Scientist: How does a nanobody grip a site where exposed strands mix greasy side chains with charged ones? It has to cover the first kind without stranding the second away from water. The target is a DUF3888 domain-containing protein from Alkalicoccobacillus gibsonii.

Target sequence: MKRFCLSLFILFVLLTIPNQSNANTTQELLDQKDLYDSFISLLDPYASKEIHKRYPNRSYGLYDVEVKSIQRSVDGEYTFKVTVIYKTYEGPHNPPYGIETLTFMVSVGNVELLHYKHEDVT

Starting nanobody: QVQLQESGGGLVQAGGSLRLSCAVSGSISSLDEVGWYRQAPGKQREFVASIDSDDDTFYRDSVKGRFTISRDNAKNTVYLQMNSLKPEDTAVYYCNAQLNSDGIIVDTTSYWGQGTQVTVSS

Structure prediction before any mutation:
């Protein structure tokens, strides 16, 4: 499966064990939601560093972080260009509001910011 | 199909400058991103810089502030201006064009040029 779309990921899993529907439900404990949230959690220290460097008084919630794209840079290598969107605010969800679009190069033992884009929300 | 032709490589002393060009031809209406990778002898090919259809630019940390990527849409050409060159920048530089980078898992149909040698002497 090449996408984090839940339905496409489940199709891949079902192709491996076609005659065991009850076992398939148990094997989907690594569901796309928990994998996605785990990835966002691992990425958070790198995003937090870049956002706070530029906007030290702003916060964001992990519940609405969006992974926009994941692109493998070179076939056969564990190096990925990952674009993630964060929705920022001050204090307890107060204006000013922002959209932070961060693109990282994620590789073995390294996460490097390639691009930072900020947009004001009006 | 898409065809990429690099030019502008050569031999230059450390601290010098070169400008690489990537002429893009063929079915270019679906291109999303054009960029540069490099490969030194005995090393893996690595990302250098890219520019997308919105003119957002992406750079490795090691080249930020020294390299500038740009595009001339009238000529269908992408340029990499390389300033303050170091011996560590010595590599074959490859132009890369990517199609259809929508969705979470990007369909990575891509095209590569033949490469142009950049040699930076100390």

Colleague: Every structure and binding outcome here is a computed prediction, with no assay behind it. Numbering runs sequentially along each chain, not by an antibody scheme. At the start, the binder's Glu33, Asp56 and Arg60 form salt bridges with the target's Lys81, Lys117 and Glu112, respectively. Its framework also contributes, with Phe47 lying against target Met105 and Leu114. Each mutant is compared with the template, the best design so far.

Scientist: Binder Ile104, in CDR3, rests against target Phe4. In what direction, if any, would p.Ile104Met move predicted binding?

Colleague: Downward. The mutant cannot be placed reliably on the target. Methionine is also hydrophobic, but it is unbranched and more flexible, so it may steady the loop less well.

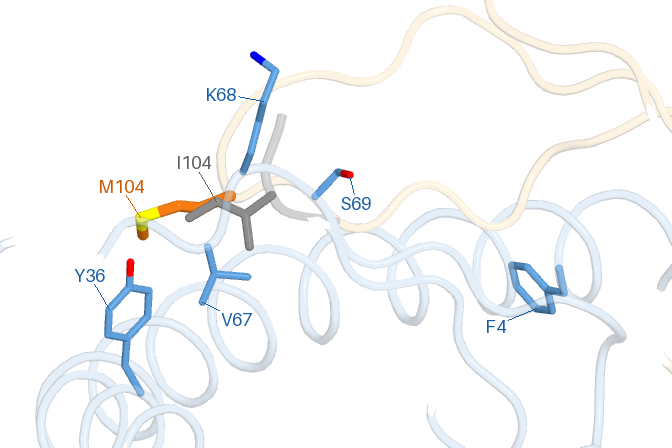
Binder p.Ile104Met, with the old side chain gray, the new one orange, and target residues including Phe4, Tyr36 and Val67 blue. The close-ups each come from a single predicted structure, whose polar contacts are dashed; some don't hold up in repeat predictions, and the text doesn't count them.

Scientist: Binder Phe58, in CDR2, lies against target Thr103, Leu114 and His115. Would p.Phe58Val hurt the modelled grip?

Colleague: Yes, it is expected to weaken binding. No dependable bound arrangement emerges. Valine is probably too short to span the patch that the ring covers.

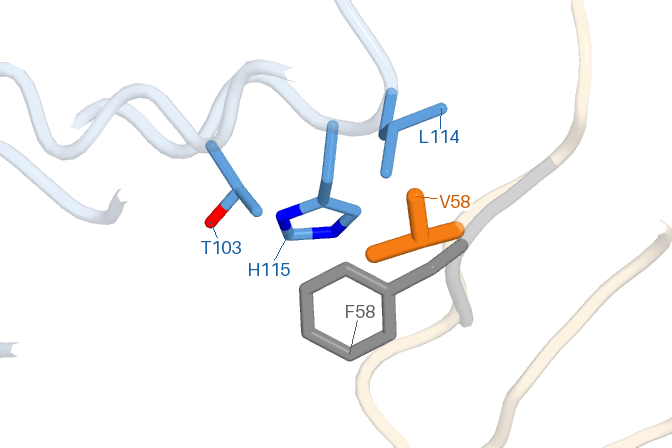
Binder p.Phe58Val overlaid on the template's pose, beside target Thr103, Leu114 and His115.

Scientist: Rate p.Phe58Ser, which offers those same target residues a small hydroxyl group in place of the ring.

Colleague: Most likely harmful to predicted binding. The binder's placement becomes uncertain. Serine presumably supplies too little nonpolar surface to shield target Leu114 from water.

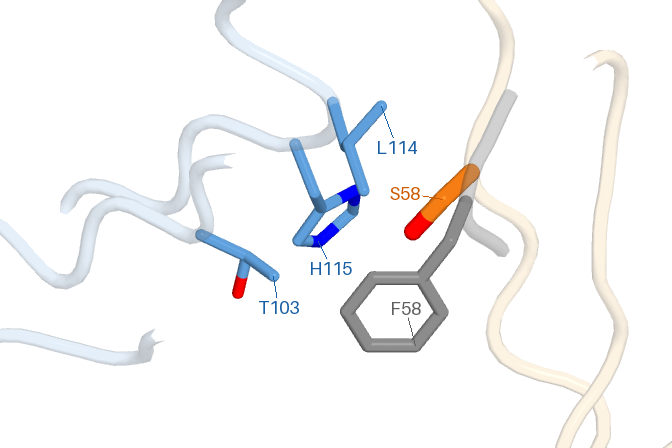
Binder p.Phe58Ser with target Thr103, Leu114 and His115.

Scientist: With p.Phe58Leu, a leucine replaces the ring on that patch. Does the mutant hold on as well as before?

Colleague: No, it is predicted to hold less well, and its contacts are unresolved. Hydrophobicity alone seems insufficient, perhaps because a forked side chain cannot reproduce a flat aromatic face.

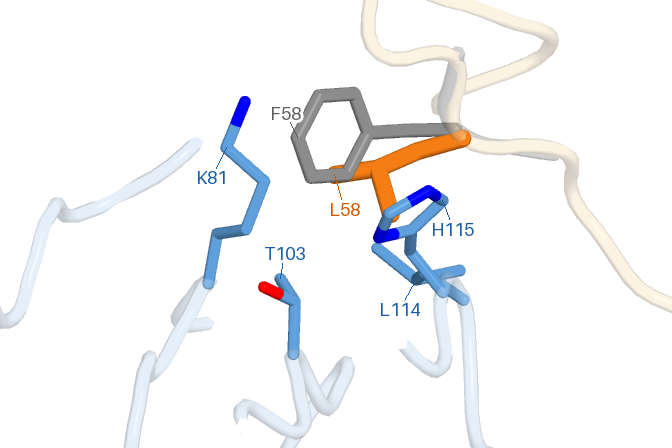
Binder p.Phe58Leu overlaid on the template's pose, near target Lys81, Thr103, Leu114 and His115.

Scientist: Does p.Phe58Ile, at the same contact, reduce the computed affinity?

Colleague: Yes, it seems to decrease, and there is no trustworthy bound structure. Isoleucine branches next to the backbone, which may put its bulk in the wrong place for this patch.

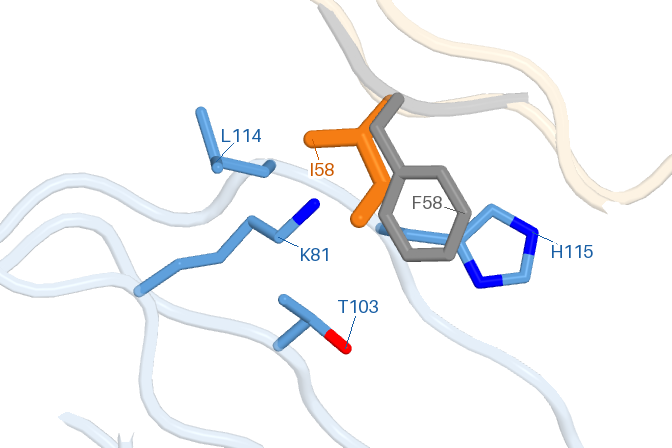
Binder p.Phe58Ile superposed on the template's pose, near target Lys81, Thr103, Leu114 and His115.

Scientist: Which way, if any, would binding move with p.Phe58Asn, trading the ring beside target His115 for an amide?

Colleague: Downward, by prediction, with the docking left in doubt. An amide is flat, but it is small and costly to strip of water, so it probably makes a poor cover here.

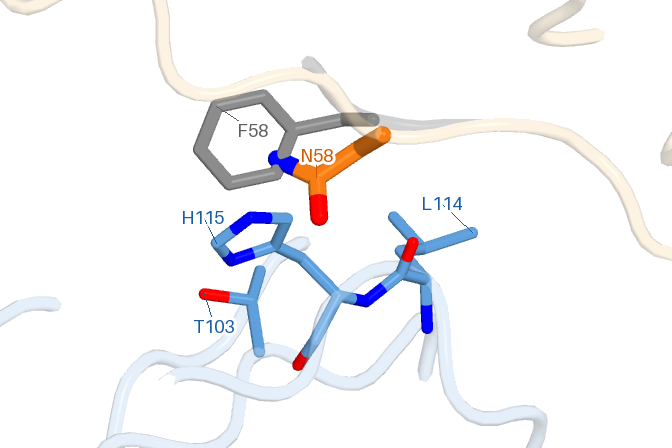
Binder p.Phe58Asn overlaid on the template's pose, beside target Thr103, Leu114 and His115.

Scientist: Binder Asp56, in CDR2, touches target His115 and pairs with Lys117. Would p.Asp56Arg hurt the grip?

Colleague: Yes, predicted binding weakens. The mutant has no reliable placement, but a likely reason is that reversing the charge replaces a salt bridge with repulsion from the target's lysine.

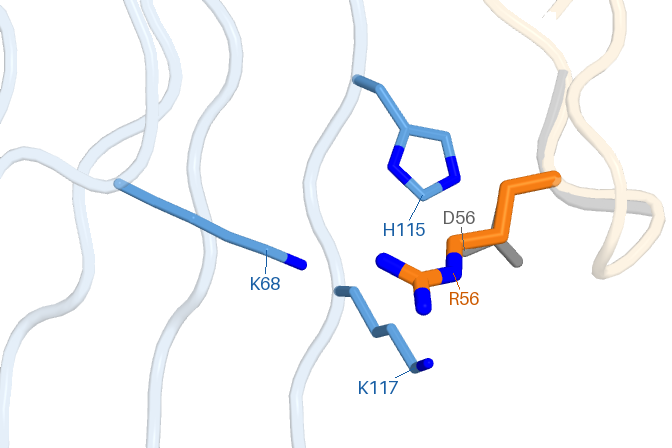
Binder p.Asp56Arg superposed on the template's pose, near target Lys68, His115 and Lys117.

Scientist: Binder Tyr59, in CDR2, shares a main-chain hydrogen bond with target Leu114. How would you rate p.Tyr59Glu?

Colleague: Most likely beneficial to modelled binding, and this mutant becomes the template. Glu59 only grazes target Leu113 and Leu114, while binder Arg60 gains contact with target Met105. The segment may settle differently, although glutamate's own contacts do not explain the gain.

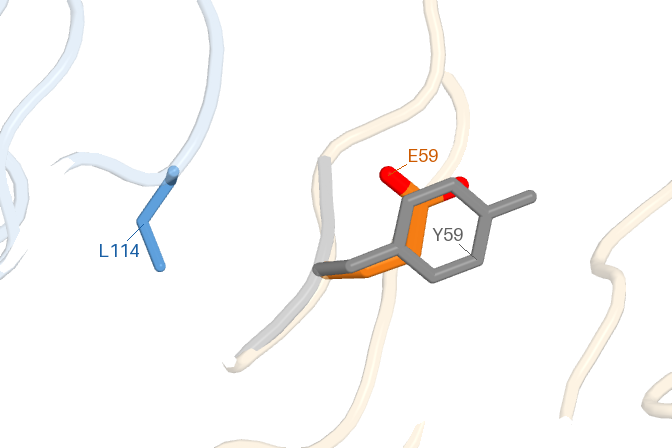
Binder p.Tyr59Glu beside target Leu114.

Scientist: In this template, binder Phe58 still covers target Thr103, Leu114 and His115. Does p.Phe58Leu hold on as well as the template does?

Colleague: No, it is predicted to hold far less well. Again no convincing complex forms, which suggests that Glu59 does nothing to relieve the need for the neighboring ring.

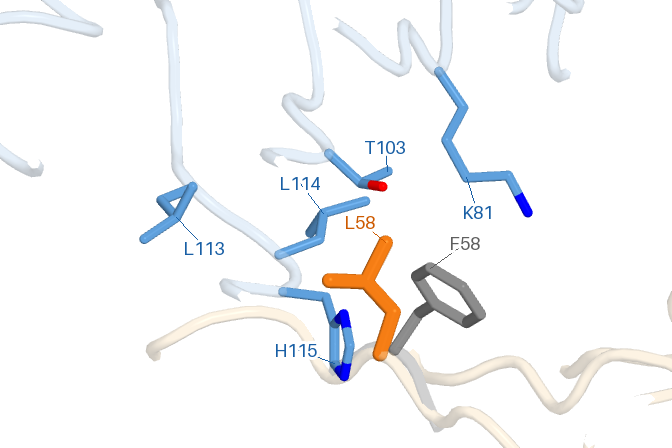
Binder p.Phe58Leu overlaid on the template's pose, near target Lys81, Thr103, Leu113, Leu114 and His115.

Scientist: Binder Thr57, in CDR2, just brushes target His115. Does p.Thr57Leu reduce affinity?

Colleague: No, computed affinity seems to increase, so Leu57 joins Glu59 in the template. Position 57 now makes a backbone hydrogen bond with target His115, and over in CDR3, binder Ile104 gains a main-chain bond with target Ile70. Leucine's side chain cannot hydrogen bond, so it probably acts by changing how the backbone sits.

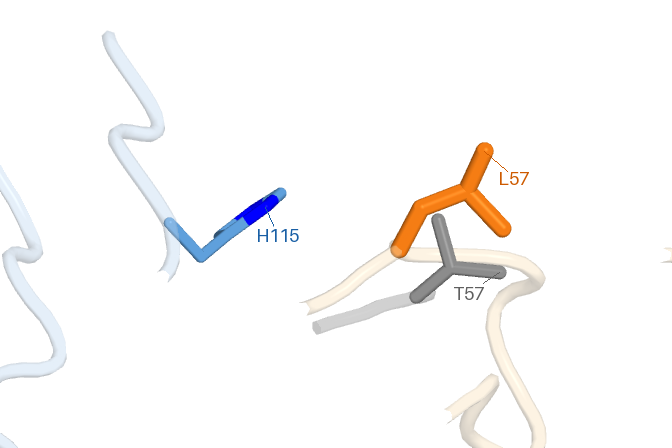
Binder p.Thr57Leu beside target His115.

Scientist: In what direction would p.Phe58Met move binding, with a flexible chain replacing the ring on target Thr103, Leu114 and His115?

Colleague: Downward, in the prediction. Of those partners, Met58 keeps only His115, and the bond between binder Ile104 and target Ile70 disappears. Incomplete coverage of this patch may shift the binder enough to affect another loop.

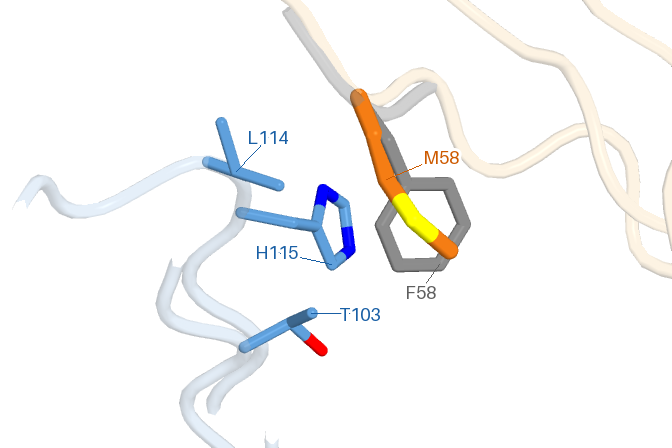
Binder p.Phe58Met with target Thr103, Leu114 and His115.

Scientist: Binder Ser50, in CDR2, makes only glancing contact with target Lys81. Would p.Ser50Tyr hurt the grip?

Colleague: Yes, it is expected to weaken binding greatly. The bound arrangement becomes uncertain. There may be no room for a ring here, near the lysine that pairs with binder Glu33.

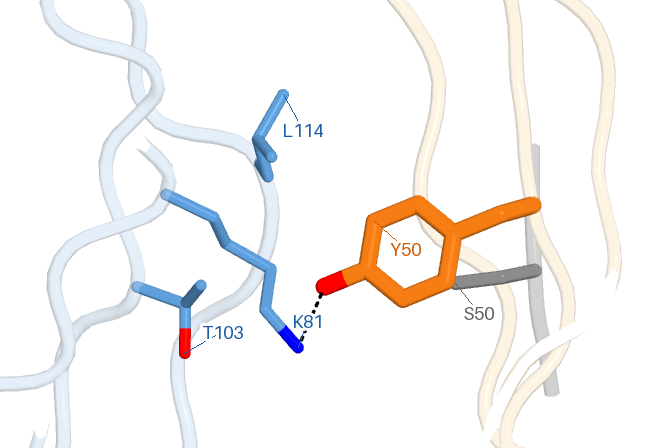
Binder p.Ser50Tyr with target Lys81, Thr103 and Leu114.

Scientist: Rate p.Phe58Trp, which enlarges the aromatic group lying on target Thr103, Leu114 and His115.

Colleague: Most likely very harmful to predicted binding. No credible placement remains. Aromatic character alone is apparently not enough, and the larger indole may overfill a space that suits phenylalanine.

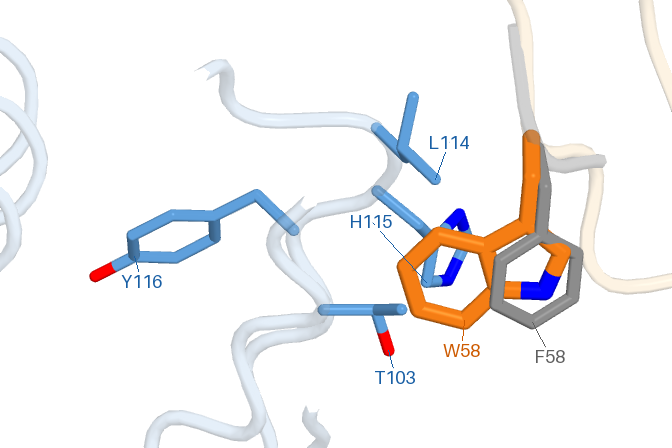
Binder p.Phe58Trp superposed on the template's pose, near target Thr103, Leu114, His115 and Tyr116.

Scientist: Binder Thr108, in CDR3, leans on target Arg72 and hydrogen bonds to Asp75. Does p.Thr108Ala still hold on as well?

Colleague: Yes, about as well in the prediction, and the template keeps threonine. Ala108 has no persistent target contact. The lost interactions may be worth little, as often happens when water can replace a hydrogen-bond partner.

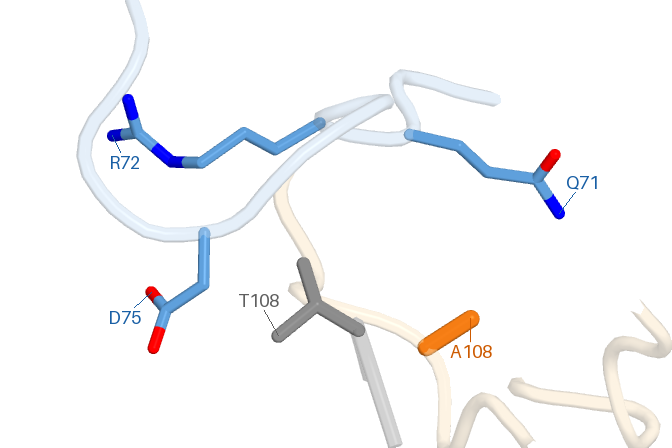
Binder p.Thr108Ala with target Gln71, Arg72 and Asp75.

Scientist: Binder Leu31, in CDR1, has no lasting contact with the target. Does p.Leu31Phe reduce affinity?

Colleague: No, predicted affinity rises greatly, and Phe31 enters the template. It has no lasting target contact either. Elsewhere, binder Ile105 now rests on target Ile70 and binder Thr108 hydrogen bonds to target Gln71, while binder Tyr37 loses touch with target Ser73. The effect looks indirect, with the ring perhaps supporting CDR3 in a shape that fits the target strand.

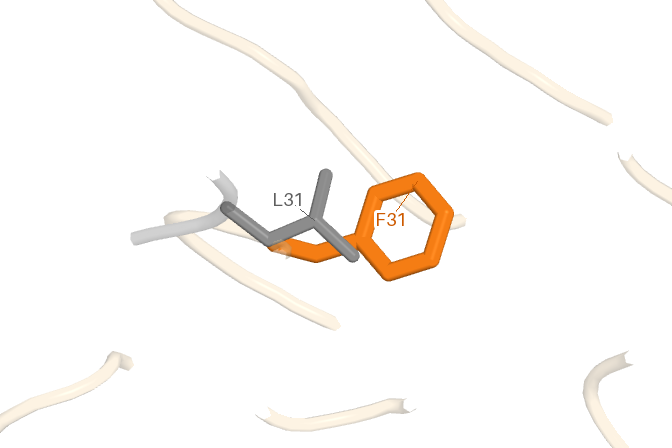
Binder p.Leu31Phe, with no target residue near enough to be drawn.

Scientist: Binder Glu59 by now shares a main-chain hydrogen bond with target Leu114. Which way, if any, would the reversal p.Glu59Tyr move binding?

Colleague: Neither way, as predicted binding stays about level, and the template keeps Glu59. Tyrosine makes the same bond, and binder Lys64 gains one to the backbone of target Leu113. Either residue can supply a main-chain bond, so glutamate's earlier advantage seems to depend on the surrounding sequence.

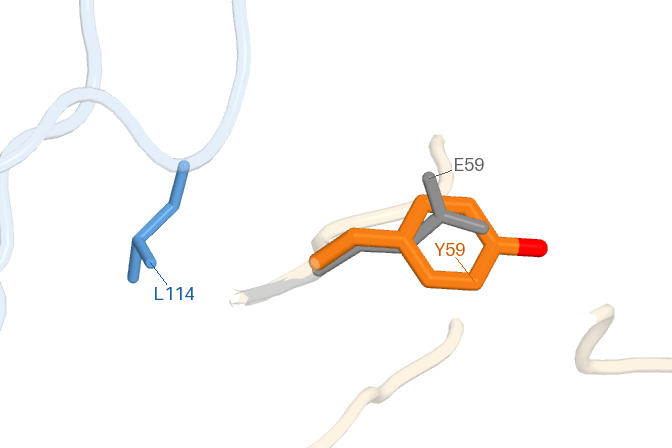
Binder p.Glu59Tyr beside target Leu114.

Scientist: Binder Ile104 pairs its backbone with that of target Ile70. Would p.Ile104Arg hurt the grip?

Colleague: Yes, modelled binding weakens sharply. Arg104 hydrogen bonds to target Tyr36 instead. Binder Ile105 and Val106 both lose their packing against target Ile70, and Val106 also loses its main-chain bond there. Isoleucine's branching favors an extended backbone, so long, flexible replacements such as arginine or methionine may hold this stretch less well.

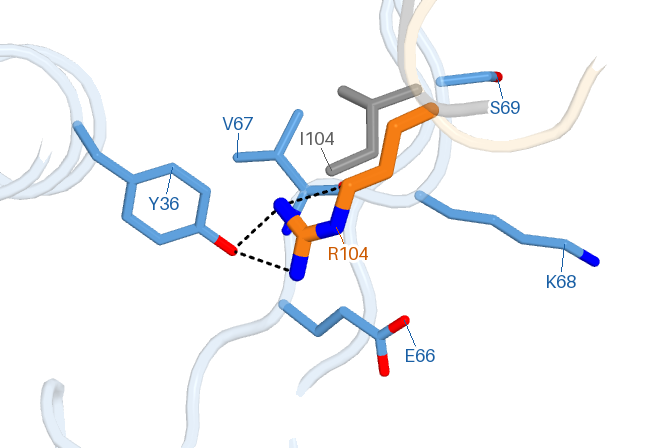
Binder p.Ile104Arg with target Tyr36, Glu66, Val67, Lys68 and Ser69.

Scientist: Which design comes out best overall?

Colleague: The one carrying the substitutions p.Leu31Phe, p.Thr57Leu and p.Tyr59Glu. It is predicted to bind far better than the starting nanobody, and its interface is modelled with confidence.

Its sequence: QVQLQESGGGLVQAGGSLRLSCAVSGSISSFDEVGWYRQAPGKQREFVASIDSDDDLFERDSVKGRFTISRDNAKNTVYLQMNSLKPEDTAVYYCNAQLNSDGIIVDTTSYWGQGTQVTVSS

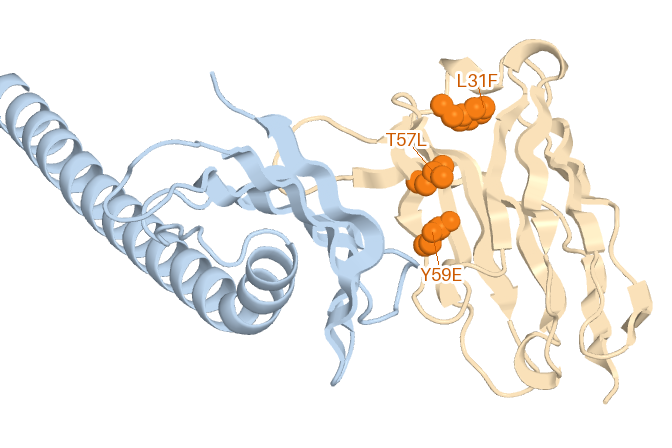
The whole final complex, with the target pale blue, the binder pale orange, and side chains that differ from the start as orange spheres.

Scientist: So what does this target want from a binder?

Colleague: The predictions favor two main areas of contact. In CDR2, they favor phenylalanine at binder position 58, over target Thr103, Leu114 and His115, since the aliphatic, polar and larger aromatic replacements all fare worse. Around it, they favor an acidic residue at 56 facing target Lys117, leucine at 57, and a small residue at 50. Position 59 bonds through its backbone and accepts glutamate or tyrosine in the final setting.

In CDR3, they favor the binder's branched, hydrophobic Ile104, Ile105 and Val106 lying along the target strand at Ile70, though only 104 is varied here. Phenylalanine at binder position 31 appears to help from outside the interface. Position 108 tolerates alanine, at least before Phe31 arrives.

The predictions argue against replacing the binder's ring at 58, a positive charge at 56, a bulky ring at 50, and long, flexible side chains at 104.